# Substitutions in a nanobody directed at ribosomal protein bL27c

The target was large ribosomal subunit protein bL27c.

Target sequence: MAHKKGSGSTKNGRDSTSKRLGIKKYGGHLVNPGNIIVRQRGSKFKPGFNVSQGKDYTIFSLVSGIVRFEGSCKKKMKISVYPI

Starting nanobody (VHH), numbered sequentially along the chain: EVQLVESGGRLVRTGGSLRLSCAASGYTVSKYSTGWFRQAPGKEREVVAAIYASDGDTWYADSVKGRFTISRDNAKNTVYLQMNSLKPEDTAVYYCARGGGTYPSKDPEDRKPYWGQGTQVTVSS

The predicted pose of the binder on its target:
Amino acid sequence: MAHKKGSGSTKNGRDSTSKRLGIKKYGGHLVNPGNIIVRQRGSKFKPGFNVSQGKDYTIFSLVSGIVRFEGSCKKKMKISVYPI
Amino acid sequence: EVQLVESGGRLVRTGGSLRLSCAASGYTVSKYSTGWFRQAPGKEREVVAAIYASDGDTWYADSVKGRFTISRDNAKNTVYLQMNSLKPEDTAVYYCARGGGTYPSKDPEDRKPYWGQGTQVTVSS
Repeated sequence: MAHKKGSGSTKNGRDSTSKRLGIKKYGGHLVNPGNIIVRQRGSKFKPGFNVSQGKDYTIFSLVSGIVRFEGSCKKKMKISVYPI
Repeated sequence: EVQLVESGGRLVRTGGSLRLSCAASGYTVSKYSTGWFRQAPGKEREVVAAIYASDGDTWYADSVKGRFTISRDNAKNTVYLQMNSLKPEDTAVYYCARGGGTYPSKDPEDRKPYWGQGTQVTVSS
């Protein structure tokens, strides 16, 4: 008799864990508006030219162009997109 | 209304120095990133330097690193490009541009790049 007692599963794994963090587009890659460049939990990378950052810190392109990672500081690199 | 006006471009000799100015109006330069771009005859426009809004950090293309310096004067709402040790290959029309917003915004104006009209720099041998 295994009704809801054994199957009323608690969901711990939020669906958000299915989104993989990391760099999705590297320097030199071509992107279009809305393309995600990096998914991160904090502002490890900061937005530079022609990109925006969402509330979840995701950096995405605002224009079509080539991705560039810019900056000398290992902590706070900027990500930009430059139109061709 | 957002406007950028470049000035200071002229003919200089190889090894010379020149400072370009980008006077901005309609927005506060410290709130947006600013980039300097150049386009030589028959070539695509390329970025040479940038200054970022949030922390004032700078970036330079390898071809100009060590010779060019970007800076801004918030009191004058102006961004500068100091160009030293100029070479004939630096000959180009130089443009300044405001990048898209560093912060999320639903305002389409915050997502538009704005460009100046350009200023000609010619480096003679």

All structures and changes in binding described here were predicted by computation, and none was measured.

## 1. Ser33→Lys

The substitution Ser33→Lys, in the binder's CDR1, ranked lower than the starting design, which remained the running best. Ser33 had rested against target Phe49, whereas the lysine variant could not be placed reliably on the target. A long, charged side chain may be a poor replacement for a small, neutral one beside this aromatic ring.

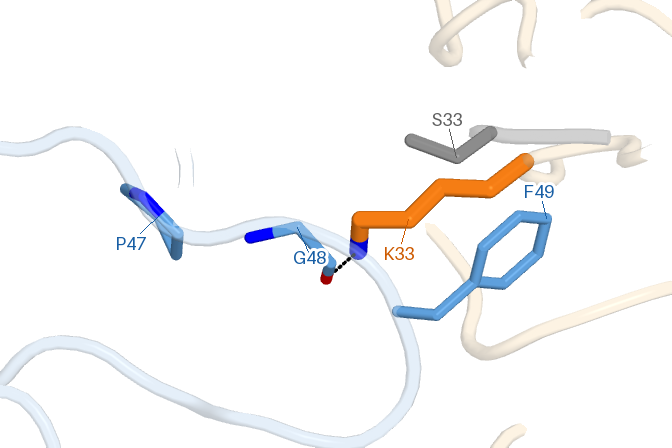
Ser33→Lys, with the old side chain in gray, the new one in orange, and target Pro47, Gly48 and Phe49 in blue. Throughout, dashed lines are the polar contacts of just the one model drawn; the discussion ignores those that don't recur across predictions.

## 2. Gly35→Pro

Gly35→Pro, also in CDR1, was computed to be unfavorable and was dropped. The glycine had only grazed target Phe49, and no dependable complex emerged with proline. Because proline restricts the backbone and removes an amide hydrogen, it may have disturbed the binder's local fold.

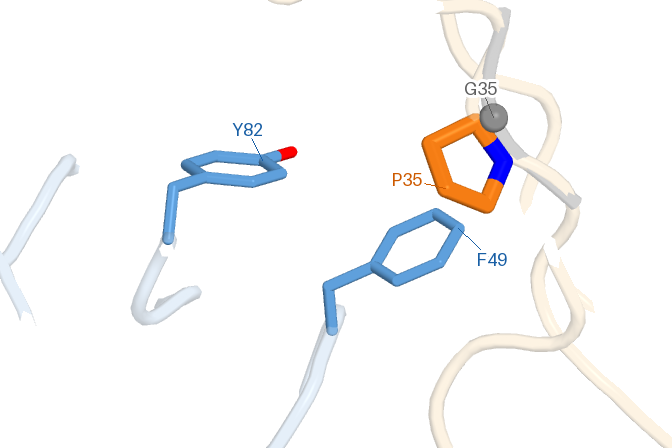
Gly35→Pro overlaid on the earlier design's pose, with target Phe49 and Tyr82.

## 3. Thr34→Ser

In the same CDR, Thr34→Ser was expected to enhance affinity, and this variant became the running best. Threonine and serine both made only marginal contact with target Phe49, so the contacts did not explain the gain. Removing a methyl group while keeping the hydroxyl may have let CDR1 settle differently.

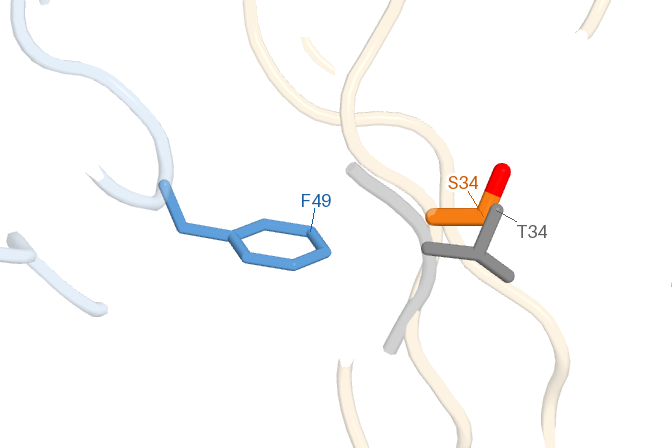
Thr34→Ser beside target Phe49.

## 4. Ala50→Val

Adding Ala50→Val in CDR2 gave a variant that ranked higher, and Val50 was carried forward with Ser34. Alanine had packed against target Phe49, while valine lightly brushed both Phe49 and Tyr82. A somewhat larger hydrophobic group could suit these aromatic surroundings, although such faint contacts did not establish the cause.

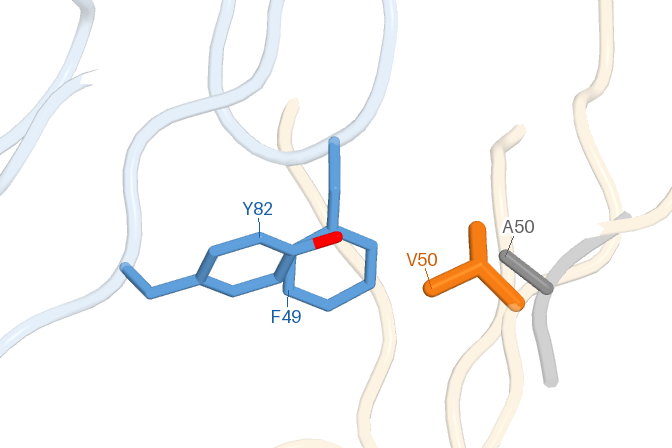
Ala50→Val with target Phe49 and Tyr82.

## 5. Asp57→His

The CDR2 substitution Asp57→His was expected to reduce affinity sharply and was not kept. Asp57 had lain against target Lys75 and formed a salt bridge with target Lys78. With histidine, the binding arrangement became uncertain. A mostly neutral imidazole cannot replace a carboxylate in an ion pair, which suggested that these lysines favored an acidic partner.

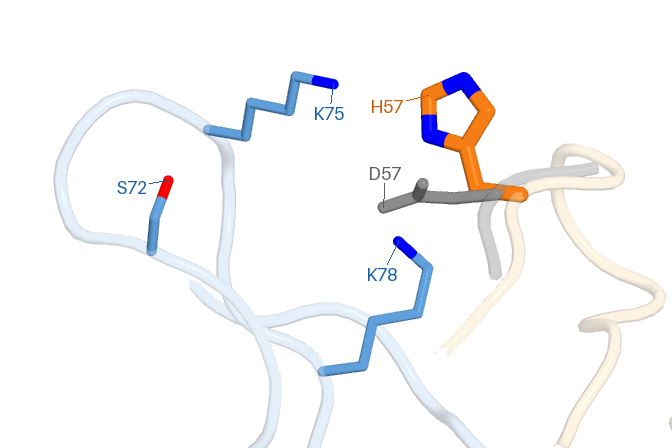
Asp57→His with target Ser72, Lys75 and Lys78.

## 6. Ser33→Asp

Ser33→Asp ranked far below the running best, so serine stayed. Aspartate preserved the contact with target Phe49, and binder Asp57 even gained a salt bridge to target Lys75, leaving the loss unexplained by contacts alone. Taken with the lysine variant, it suggested a cost for shielding either kind of charge from water against the phenyl ring.

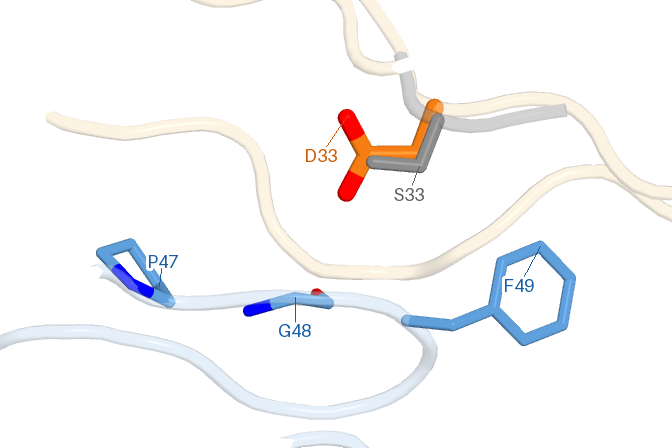
Ser33→Asp with target Pro47, Gly48 and Phe49.

## 7. Asp55→Lys

With Asp55→Lys in CDR2, the nanobody was expected to be a much weaker binder, and the variant was set aside. Asp55 had formed a salt bridge with target Lys78, and no reliable bound structure was predicted after the charge reversal. The substitution probably turned an attraction into a repulsion between two lysines.

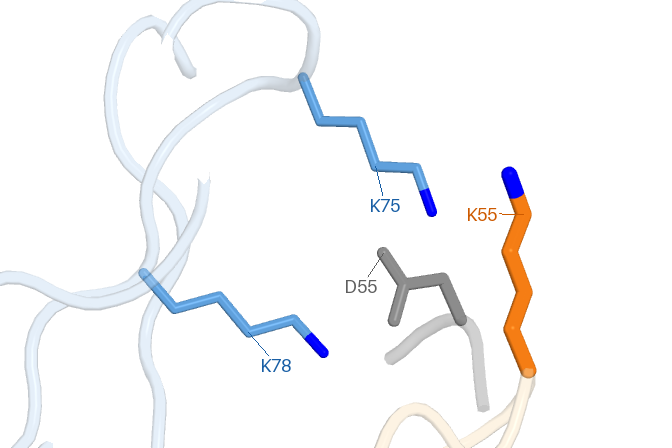
Asp55→Lys with target Lys75 and Lys78.

## 8. Tyr52→Arg

Tyr52→Arg, in CDR2, was computed to be strongly unfavorable, leaving the running best unchanged. The tyrosine had packed against target Gly48 and Lys78 and made a hydrogen bond to target Glu70. The arginine variant found no well-defined position on the target. Although arginine can pair with glutamate, here it probably sacrificed the ring's fit and brought positive charge close to Lys78.

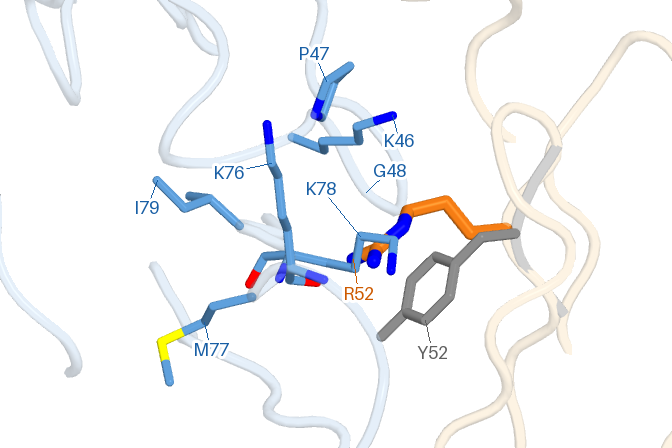
Tyr52→Arg overlaid on the earlier design's pose, with target residues including Lys46, Gly48 and Lys78.

## 9. Tyr52→Phe

The Tyr52→Phe variant ranked lower than the running best and was not retained. Phenylalanine kept the packing against target Gly48 and Lys78 and also lay against Glu70, but the hydrogen bond to that glutamate was gone. Since the two side chains differ only by a hydroxyl, the comparison suggested that this bond made a contribution of its own.

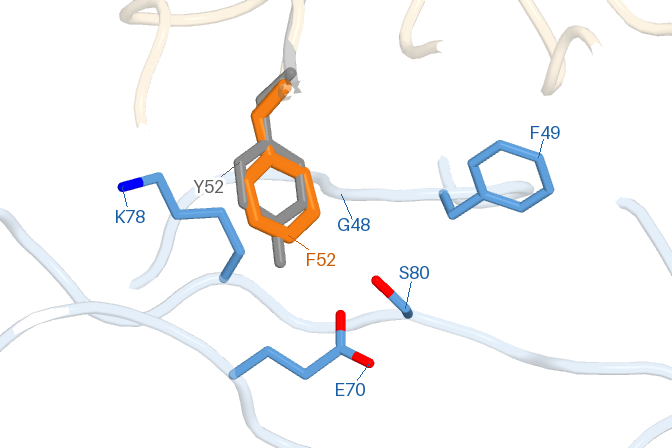
Tyr52→Phe with target Gly48, Phe49, Glu70, Lys78 and Ser80.

## 10. Tyr52→Thr

Tyr52→Thr was expected to reduce affinity greatly, and tyrosine again stayed. No trustworthy complex was obtained. Threonine has a hydroxyl, but it is probably too short to span target Gly48, Glu70 and Lys78 as tyrosine had. Both nonaromatic replacements cost more than phenylalanine, implying that the ring supplied the main fit and the hydroxyl added to it.

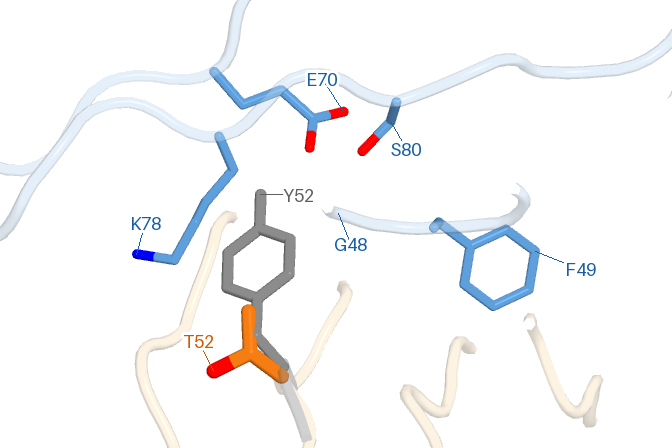
Tyr52→Thr overlaid on the earlier design's pose, with target residues including Gly48, Glu70 and Lys78.

## 11. Ser54→Tyr

The CDR2 substitution Ser54→Tyr ranked far higher, and Tyr54 joined Ser34 and Val50 in the running best. Serine had only skimmed target Lys46, Pro47 and Lys78, and tyrosine made no persistent contact with the target.

The new contacts appeared in the binder's CDR3. Thr102 now packed against target Pro47 and formed a backbone-to-backbone hydrogen bond with target Gln53, while binder Pro104 also settled against Gln53. The tyrosine may therefore have acted indirectly, by favoring a loop conformation or binding orientation that seated CDR3 more closely.

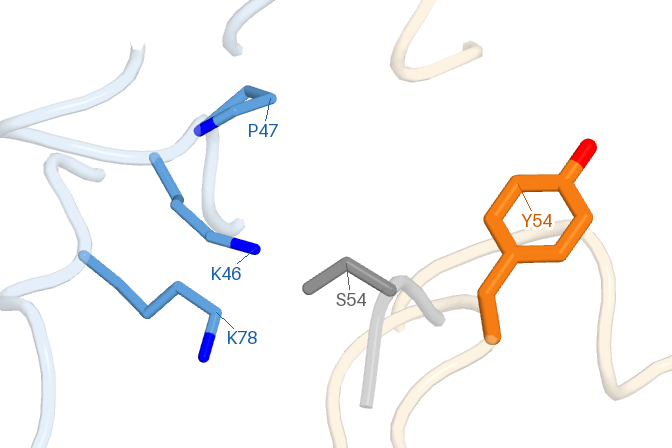
Ser54→Tyr with target Lys46, Pro47 and Lys78.

## 12. Arg111→Ile

In CDR3, Arg111→Ile was computed to be highly unfavorable and was discarded. Isoleucine packed against target Leu62 as arginine had, but binder Pro104 lost its contact with target Gly54. Although a hydrophobic residue is a natural partner for leucine, this β-branched side chain may have shifted the loop at the expense of its fit elsewhere.

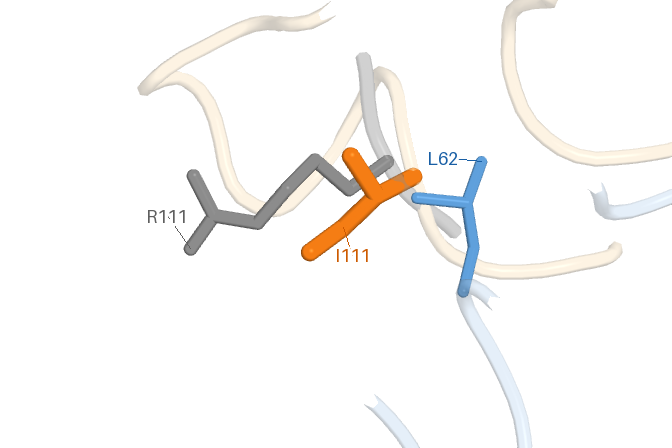
Arg111→Ile beside target Leu62.

## 13. Thr102→Tyr

Thr102→Tyr was expected to give a much weaker binder, so threonine was retained. Both residues packed against target Pro47, but tyrosine lost the backbone hydrogen bonds with target Ser52 and Gln53. Such bonds need a close, well-aligned approach, which the bulky ring probably prevented.

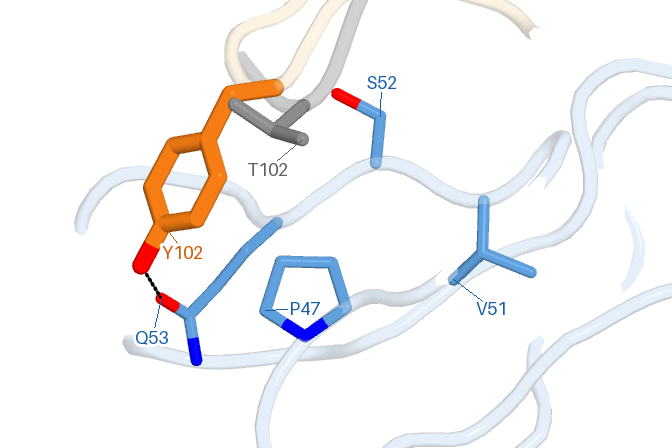
Thr102→Tyr with target Pro47, Val51, Ser52 and Gln53.

## 14. Arg111→Gln

Arg111→Gln ranked about level with the running best, which kept its arginine. Packing against target Leu62 dwindled to a glancing contact, while binder Gly101 gained a backbone hydrogen bond with target Ser52. The two changes may have offset each other. Positive charge thus seemed dispensable here, and the contrast with isoleucine pointed to a preference for a flexible side chain with a polar end.

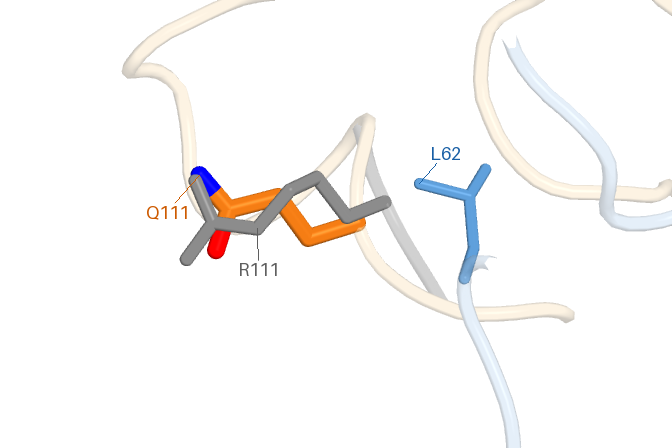
Arg111→Gln beside target Leu62.

## 15. Trp59→Arg

The CDR2 variant Trp59→Arg ranked much lower and was not carried forward. Tryptophan had lain against target Arg68 and Glu70, whereas arginine kept only the Glu70 contact. In CDR3, binder Tyr103 gained packing against target Gln53, but binder Pro104 lost contact with target Phe60. A broad, neutral indole probably suited this mixed-charge surface better than a cation that Arg68 could repel.

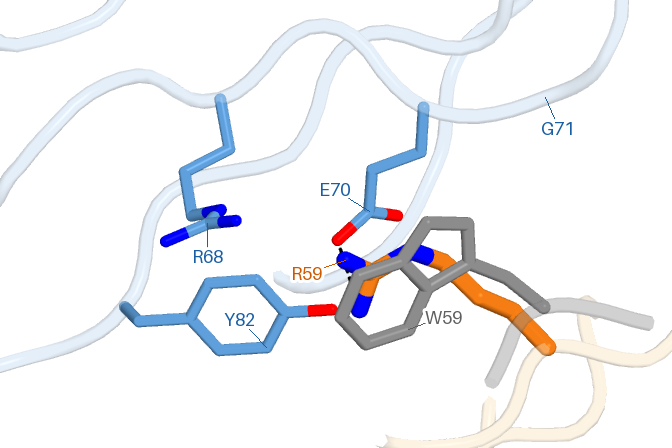
Trp59→Arg with target Arg68, Glu70, Gly71 and Tyr82.

## 16. Ser33→Arg

Ser33→Arg was expected to reduce affinity substantially, and the running best stood. Serine had sat against target Phe49, but the arginine variant yielded no convincing bound arrangement. Lysine, aspartate and arginine are all charged and larger than serine, so the variants at this position could not separate the cost of charge from that of size.

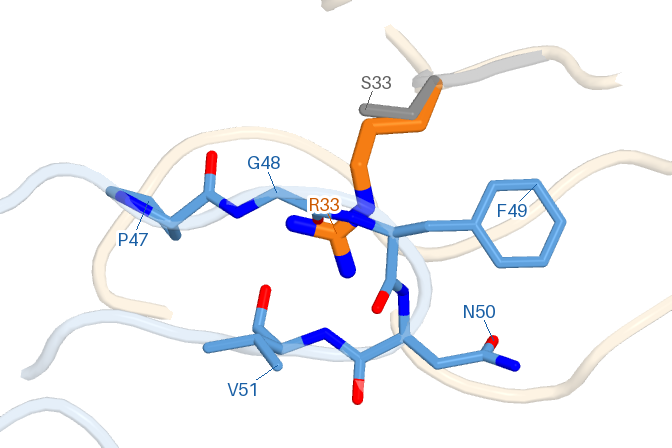
Ser33→Arg overlaid on the earlier design's pose, with target Pro47, Gly48, Phe49, Asn50 and Val51.

## The final design and the target's preferences

The best design overall carried Thr34→Ser/Ala50→Val/Ser54→Tyr. It ranked far higher than the starting nanobody, and its interface was predicted with confidence.

Final sequence: EVQLVESGGRLVRTGGSLRLSCAASGYTVSKYSSGWFRQAPGKEREVVAVIYAYDGDTWYADSVKGRFTISRDNAKNTVYLQMNSLKPEDTAVYYCARGGGTYPSKDPEDRKPYWGQGTQVTVSS

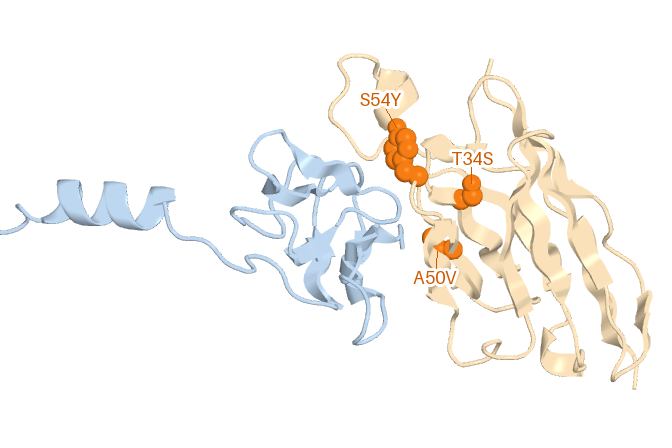
The whole final complex, with the target in pale blue, the binder in pale orange, and binder side chains Ser34, Val50 and Tyr54 as orange spheres.

The predictions favored a CDR2 that combined acidic and aromatic side chains. Asp55 and Asp57 paired with target Lys78, and Asp57 also with Lys75. Tyr52 offered a ring to target Gly48 and Lys78 and a hydrogen bond to Glu70, while Trp59 covered target Arg68 and Glu70. In CDR1, small, neutral Ser33 was preferred against target Phe49. Framework residues Phe37 and Val47 met target Tyr82, though neither was varied.

In CDR3, the predictions favored compact Thr102 against target Pro47, with backbone hydrogen bonds to Ser52 and Gln53, and Pro104 resting on target Gln53, Gly54 and Phe60. Binder position 111 accepted either arginine or glutamine. The gains came from Ser34, Val50 and Tyr54, which touched the target lightly at most and may have helped to position the main contacts.

The predictions argued against larger, charged residues at binder position 33, proline at 35, loss of the acids at 55 and 57, replacement of Tyr52, arginine at 59, a bulky ring at 102 and isoleucine at 111. They favored preserving the salt bridges, aromatic packing and backbone hydrogen bonds while adjusting the residues beside them.